# Mutating a minibinder against a bacterial cupin

This site on a bacterial cupin type-2 domain-containing protein mixes aromatic and aliphatic side chains with acidic loop residues and exposed backbone. A binder has to cover the nonpolar surface while accommodating the polar groups beside it. All structures and binding outcomes here are computed predictions, not assay results.

Target sequence: MSVLDLSKTPVHLGLGATVLPQPPHDGSMEWYQRYGAAHADDGAEGRLVAVHSFDADWATWEVHPNGEELVYIISGKMTLIQDIDGEHREVQMAAGEAAINPRGVWHTAKVVEPVTALFITAGEGTRNEVR

Starting binder, 83 residues: RRYSAQFEGKTGKEILRQAYNRIMEDPEEGFDFLREYAEEDIDDEEERAELEAAIDDTERRMAQGEGYLPDLFSAIYELLERR

Modelled complex:
Amino acid sequence: MSVLDLSKTPVHLGLGATVLPQPPHDGSMEWYQRYGAAHADDGAEGRLVAVHSFDADWATWEVHPNGEELVYIISGKMTLIQDIDGEHREVQMAAGEAAINPRGVWHTAKVVEPVTALFITAGEGTRNEVR
Amino acid sequence: RRYSAQFEGKTGKEILRQAYNRIMEDPEEGFDFLREYAEEDIDDEEERAELEAAIDDTERRMAQGEGYLPDLFSAIYELLERR
């Protein structure tokens, strides 16, 4: 049995109800490319579980066109902003709270207190754009 | 002055959007684009120095695999969004 630090070692939830620790996350596009290639057979049903920390408003919008994302706040406070048909929907989140980023919805975050959050993401095709 | 024509009539956010796309394809070229913008389009010495420091720090963090991509460029964004 091994204990995982999800902030360093993400986990893939794959077909066949599998739970697969991944190589250490380095934030690079190359990491995500290798991850996607290794799990391509799971398609849109594969999910990446990761923990990220951030203390500044995001500079980018992000979208997951091929699935939904669960965001759970472990600590801190942020405002999640979703762009739905050109309208910005805002929700303030704090520890113990979760929200869902729907398929194809561009979203970003503004930080009220430094955040550590768990993300469960169907991440195939994820894109980012400067907001 | 490899990029000067591309700075004409652009807001700071438009410059960052172009820089971001360049950085994601070729980090060295993309950060050079952004440094040239700082040198050519920011007349105030203190403001230019602040942006150049943010650029250097962001490049260093990116090269070391530090940070989380959505907020990695936040310092640069805040300096450019007003322009």
């Amino acid at each position: 049995m091994s204990v995982l630090d999800l902030s360093k070692t993400p986990v893939h939830l794959g077909l066949g109800a599998t739970v697969l620790p991944q190589p250490p996350h380095d934030g690079s596009m190359e990491w995500y490319q290798r991850y996607g290639a290794a799990h391509a057979d799971d398609g849109a049903e594969g999910r990446l579980v990761a923990v990220h920390s951030f203390d500044a408003d995001w500079a980018t919008w992000e979208v997951h066109p091929n699935g939904e994302e669960l965001v759970y706040i472990i600590s801190g406070k942020m405002t999640l902003i979703q762009d739905i048909d050109g309208e910005h929907r805002e929700v303030q989140m704090a520890a113990g709270e979760a929200a869902i980023n729907p398929r194809g919805v561009w979203h970003t975050a503004k930080v009220v207190e430094p955040v550590t959050a768990l993300f469960i993401t169907a991440g195939e095709g994820t894109r980012n754009e400067v907001r | 002055r490899r990029y000067s024509a591309q700075f004409e009539g652009k807001t700071g956010k438009e410059i960052l959007r172009q820089a971001y796309n360049r950085i994601m394809e070729d980090p060295e070229e993309g950060f050079d684009f952004l440094r040239e913008y700082a040198e050519e389009d920011i007349d105030d010495e203190e403001e230019r120095a602040e942006l150049e420091a943010a650029i250097d720090d962001t490049e260093r963090r990116m090269a070391q695999g530090e940070g989380y991509l959505p907020d990695l460029f936040s310092a640069i964004y805040e300096l450019l969004e007003r322009r």

The binder's helix 1 lies against the target's C-terminal V130 and R131, while helix 4 and the preceding loop meet the region around target F54, W58 and A59. Each mutant is made from, and compared with, the incumbent, the best design so far.

## Y20N and P70V

Binder Y20, in helix 1, touches target T60 and V130. P70, in helix 4, rests on target W58 and shares a backbone hydrogen bond with A59. The mutant comes out far behind in the prediction, with no reliable placement. Losing either ring could be responsible.

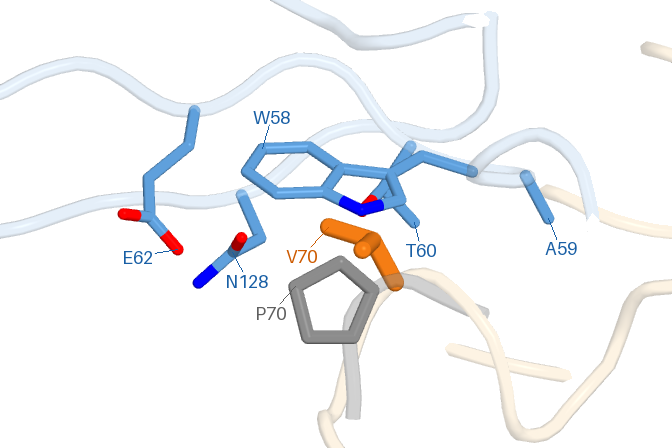
P70V on the earlier pose near target W58, A59 and T60, with the old side chain gray, the new orange and target residues blue. The close-ups each come from a single predicted structure, whose polar contacts are dashed; the text goes by what most predictions agree on, which may be fewer bonds.

## Y68K

The binder's loop residue Y68 contacts target H52, F54, W58 and F119. With lysine, predicted binding is essentially unchanged, and the incumbent stays. K68 meets target H25, G27 and Y32 instead. Elsewhere, binder P70 loses its hydrogen bond but reaches target F54, and binder D71 trades contact with target W58 for a hydrogen bond to the D55 backbone. Gains may offset losses.

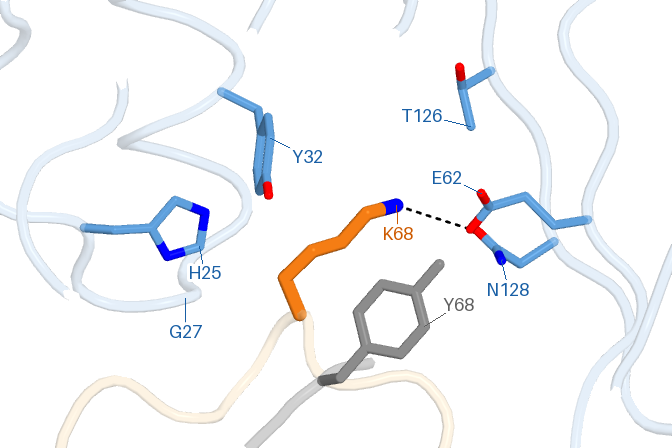
Y68K near target H25, G27 and Y32, with the old binder laid onto the new pose.

## D71I and F73W

In binder helix 4, D71 touches target F54 and W58 close to the like-charged D55, while F73 grazes target A59. Predicted binding is sharply reduced, and no dependable pose emerges. Branching at 71 or extra bulk at 73 may be hard to accommodate.

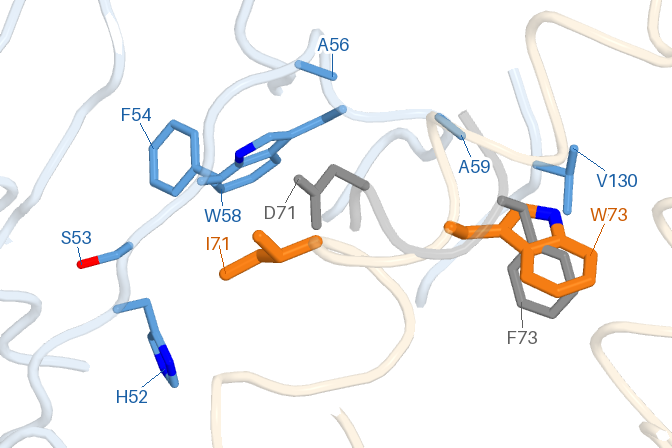
D71I and F73W beside target F54, W58 and A59.

## Y20A and S74P

Binder Y20 covers target T60 and V130, and S74 in helix 4 hydrogen-bonds to the target's D57 backbone. This pair scores far below the incumbent, its position uncertain. Alanine removes packing surface, while proline removes a hydroxyl and can distort a helix; either might explain the drop.

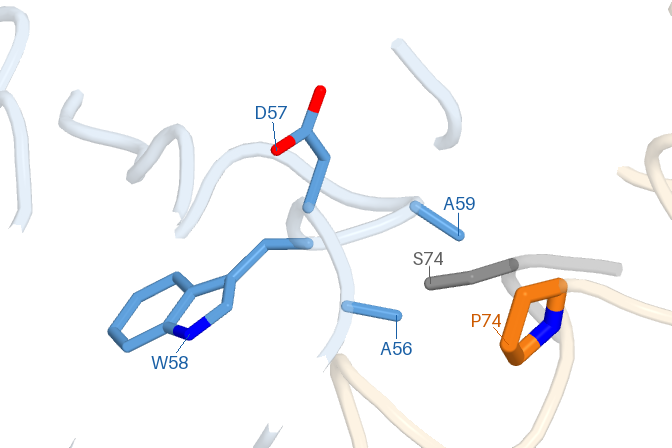
S74P beside target D57, W58 and A59.

## Y20W

Tryptophan enlarges the binder ring that lies on target T60 and V130. The mutant comes out behind in the prediction. W20 keeps both contacts and adds target N128, so the contacts do not explain the loss. The larger indole may fit less comfortably.

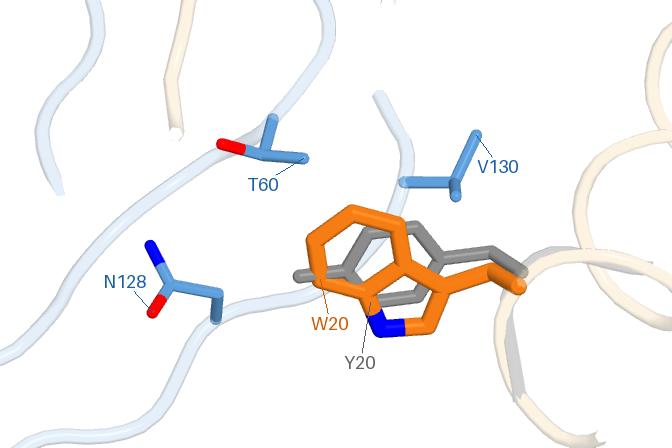
Y20W with target T60, N128 and V130.

## Y77E

Binder Y77, in helix 4, lies against target A59, V130 and R131 and hydrogen-bonds to the R131 backbone. Glutamate greatly reduces predicted binding and leaves no trustworthy complex. A carboxylate probably cannot replace the ring's broad packing surface, even near an arginine.

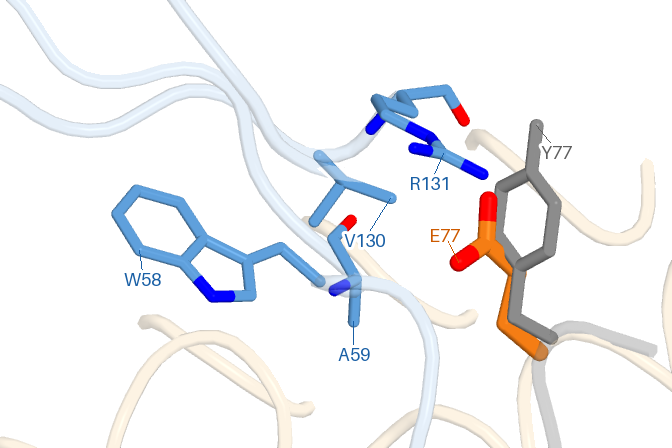
Y77E with target A59, V130 and R131.

## F73Y and Y77P

Binder F73 only brushes target A59, whereas Y77 spans target A59, V130 and R131. The mutant falls far behind in the prediction and cannot be placed reliably. Proline plausibly costs both ring packing and helix regularity, though the new hydroxyl at 73 may contribute.

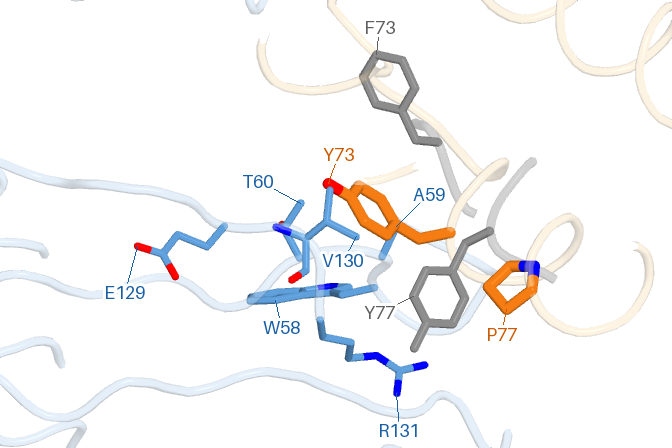
Y77P and F73Y on the earlier pose, near target A59, V130 and R131.

## L16E and Y68V

L16, in binder helix 1, touches target V130, and binder Y68 meets the aromatic patch around target F54. Predicted binding is heavily reduced, with no settled pose. Since position 68 tolerates lysine, a charge against the target's valine is the likelier cause, but neither mutation is isolated.

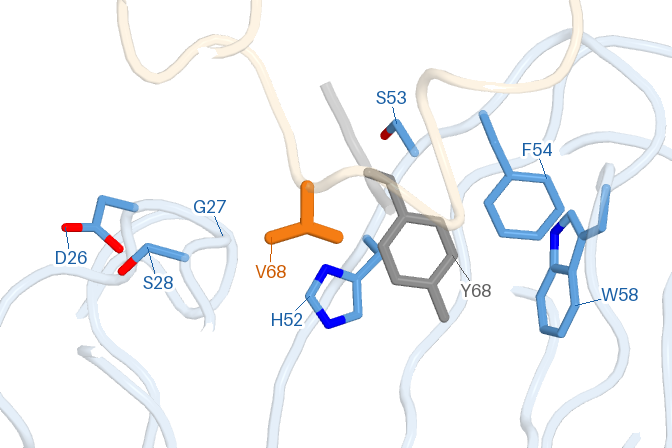
Y68V on the earlier pose, near target H52, F54 and W58.

## Y20N and P70I

These mutations replace the binder's tyrosine on target T60 and V130 and its proline on target W58. The result scores far below the incumbent, and its geometry is unresolved. Isoleucine, like valine, comes paired with N20, so the cost of losing the proline remains unknown.

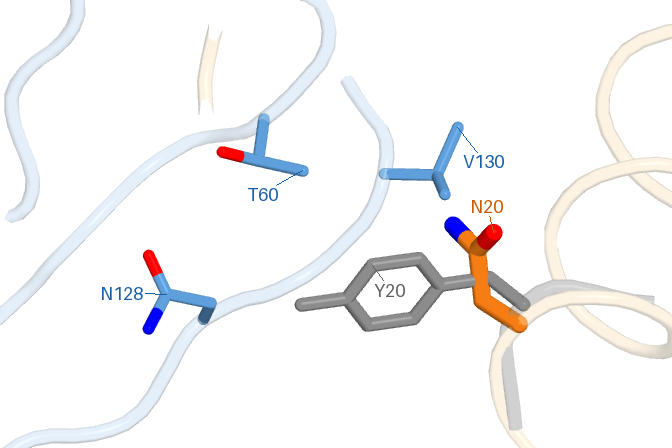
Y20N on the earlier pose, near target T60, N128 and V130.

## R17Y

From binder helix 1, R17 leans on target V130 and hydrogen-bonds to the backbone of V130 and R131. Tyrosine puts the design far behind in the prediction, without a credible pose. A rigid phenol probably cannot reproduce arginine's reach and hydrogen bonding.

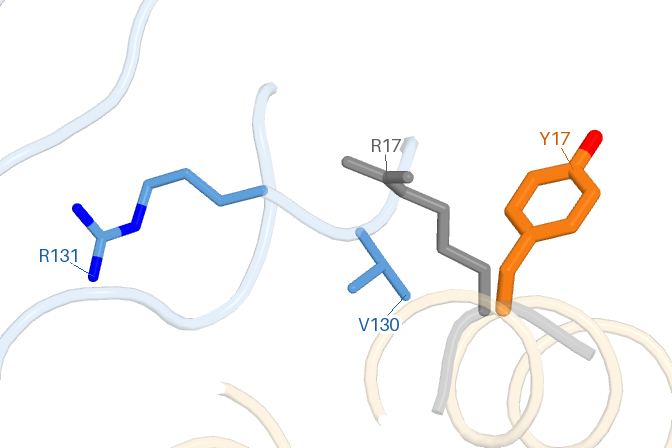
R17Y beside target V130 and R131.

## Y20F and E59H

Binder Y20 contacts target T60 and V130, while binder E59, in helix 3, has no lasting target contact. Predicted binding is improved, and both mutations enter the new incumbent. F20 keeps those contacts and adds target N128; H59 still has no steady partner. Tryptophan also reaches N128, so that contact alone seems insufficient. Shedding the hydroxyl without enlarging the ring may ease burial, but an indirect effect of H59 cannot be excluded.

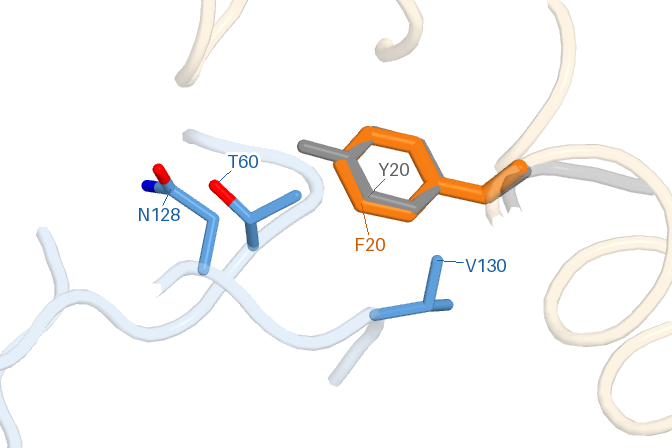
Y20F with target T60, N128 and V130.

## R17P

In the new incumbent, R17 touches target V130 and hydrogen-bonds to the R131 backbone. The proline mutant scores far below it. P17 only skims V130, and binder K13 also loses its hydrogen bond to target R131, suggesting a disturbance that spreads along helix 1.

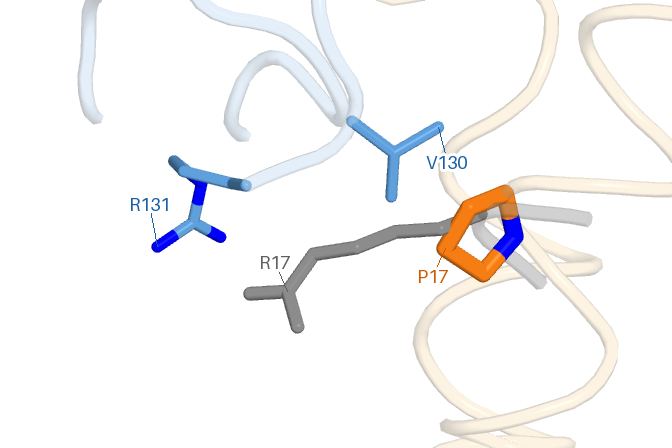
R17P beside target V130 and R131.

## Y68V and Y77E

Binder Y68 sits on the target's aromatic patch, and Y77 on target A59, V130 and R131. Replacing both greatly reduces predicted binding, and no convincing arrangement appears. Y77E alone causes a large drop in the starting design, so it may suffice here.

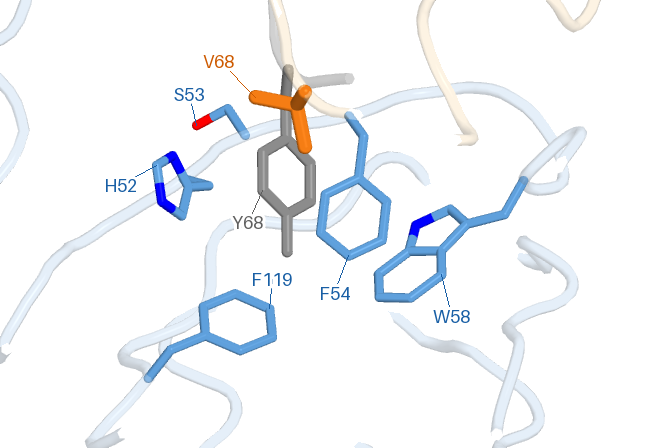
Y68V on the earlier pose, near target H52, F54, W58 and F119.

## L16Y

Binder L16 makes an aliphatic contact with target V130. With tyrosine, the mutant comes out far behind in the prediction and has no well-defined pose. The space probably suits a compact nonpolar side chain better than a long phenol.

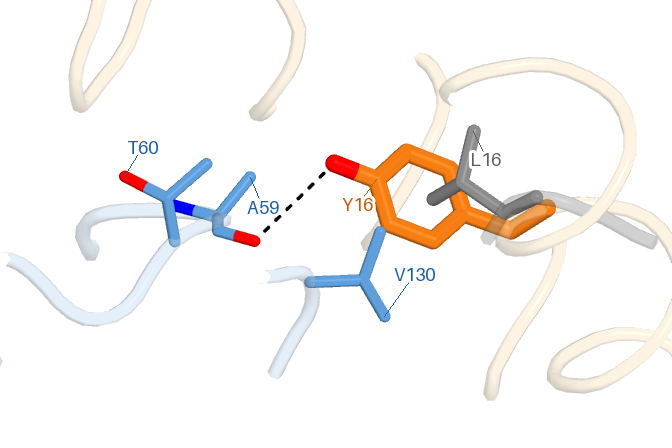
L16Y near target A59, T60 and V130.

## L16P and F73M

Binder L16 rests against target V130, and binder F73 lightly touches target A59. The pair scores far below the incumbent, with placement in doubt. Proline may disrupt helix 1, although methionine could also alter the binder's internal packing.

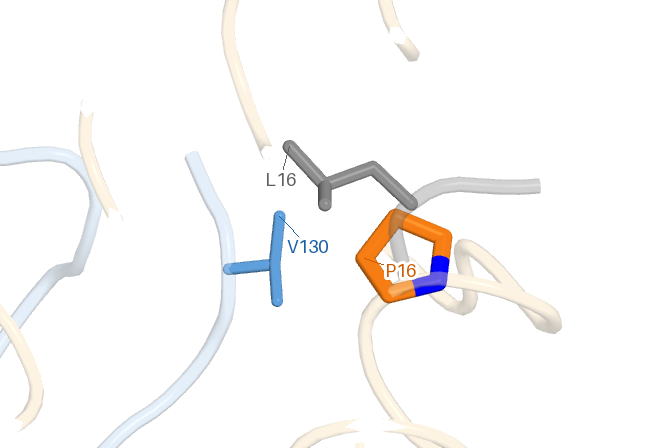
L16P beside target V130.

## D71A

Binder D71 lies against target F54 and W58, close to target D55. Alanine comes out ahead in the prediction and joins the incumbent. A71 keeps both aromatic contacts, and likely benefits from removing charge repulsion while favoring a helix. Isoleucine also removes the charge, so its larger, branched shape or the accompanying F73W may explain that earlier loss.

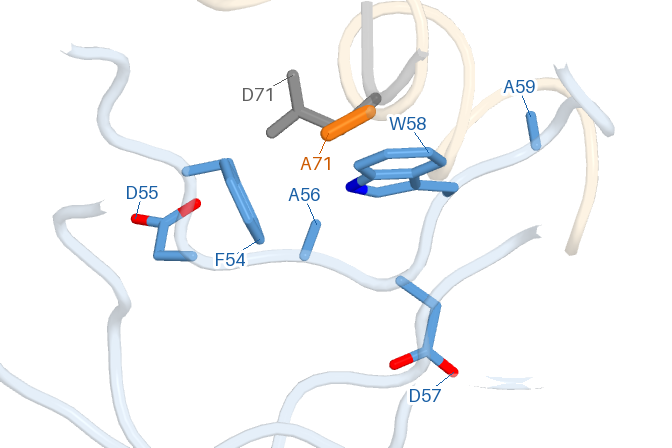
D71A with target F54, D55 and W58.

## Y20F, E59H and D71A together

The best design overall carries these three mutations and comes out far ahead of the start in the prediction, with a confidently modelled interface.

Final sequence: RRYSAQFEGKTGKEILRQAFNRIMEDPEEGFDFLREYAEEDIDDEEERAELEAAIDDTHRRMAQGEGYLPALFSAIYELLERR

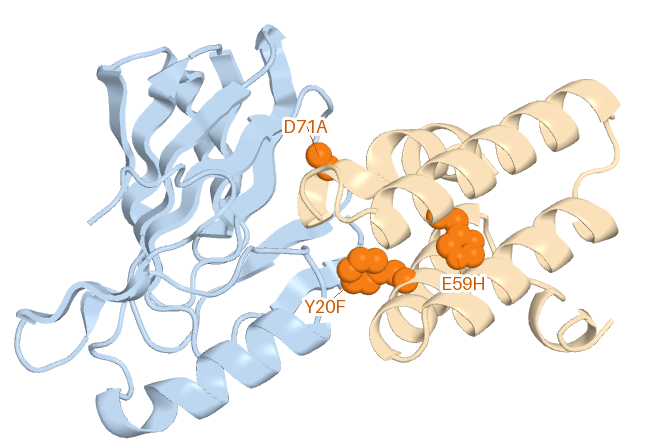
The whole final complex, with the target pale blue, the binder pale orange and the Y20F, E59H and D71A side chains as orange spheres.

## What this target wants

The predictions favor surrounding target V130 with well-sized side chains: leucine at binder position 16, arginine at 17, a single aromatic ring at 20 and tyrosine at 77. Phenylalanine is the favored ring at 20, though its gain is seen only alongside E59H. Binder K13 and Y77 hydrogen-bond to the target's R131 backbone, while R17 retains only its V130 contact in the final model.

Against target F54 and W58, the predictions favor a small, uncharged residue at binder position 71. Binder P70 and S74 hold the target backbone at A59 and D57, but neither is mutated alone. Binder Y68 covers the aromatic patch yet can give way to lysine. Binder E78 ends up near target D57, a possible repulsion that remains untested.

The predictions argue against acids at binder positions 71 and 77, tyrosine at 16 or 17, and tryptophan at 20. New prolines in the contacting helices also look best avoided, although only R17P shows this in isolation.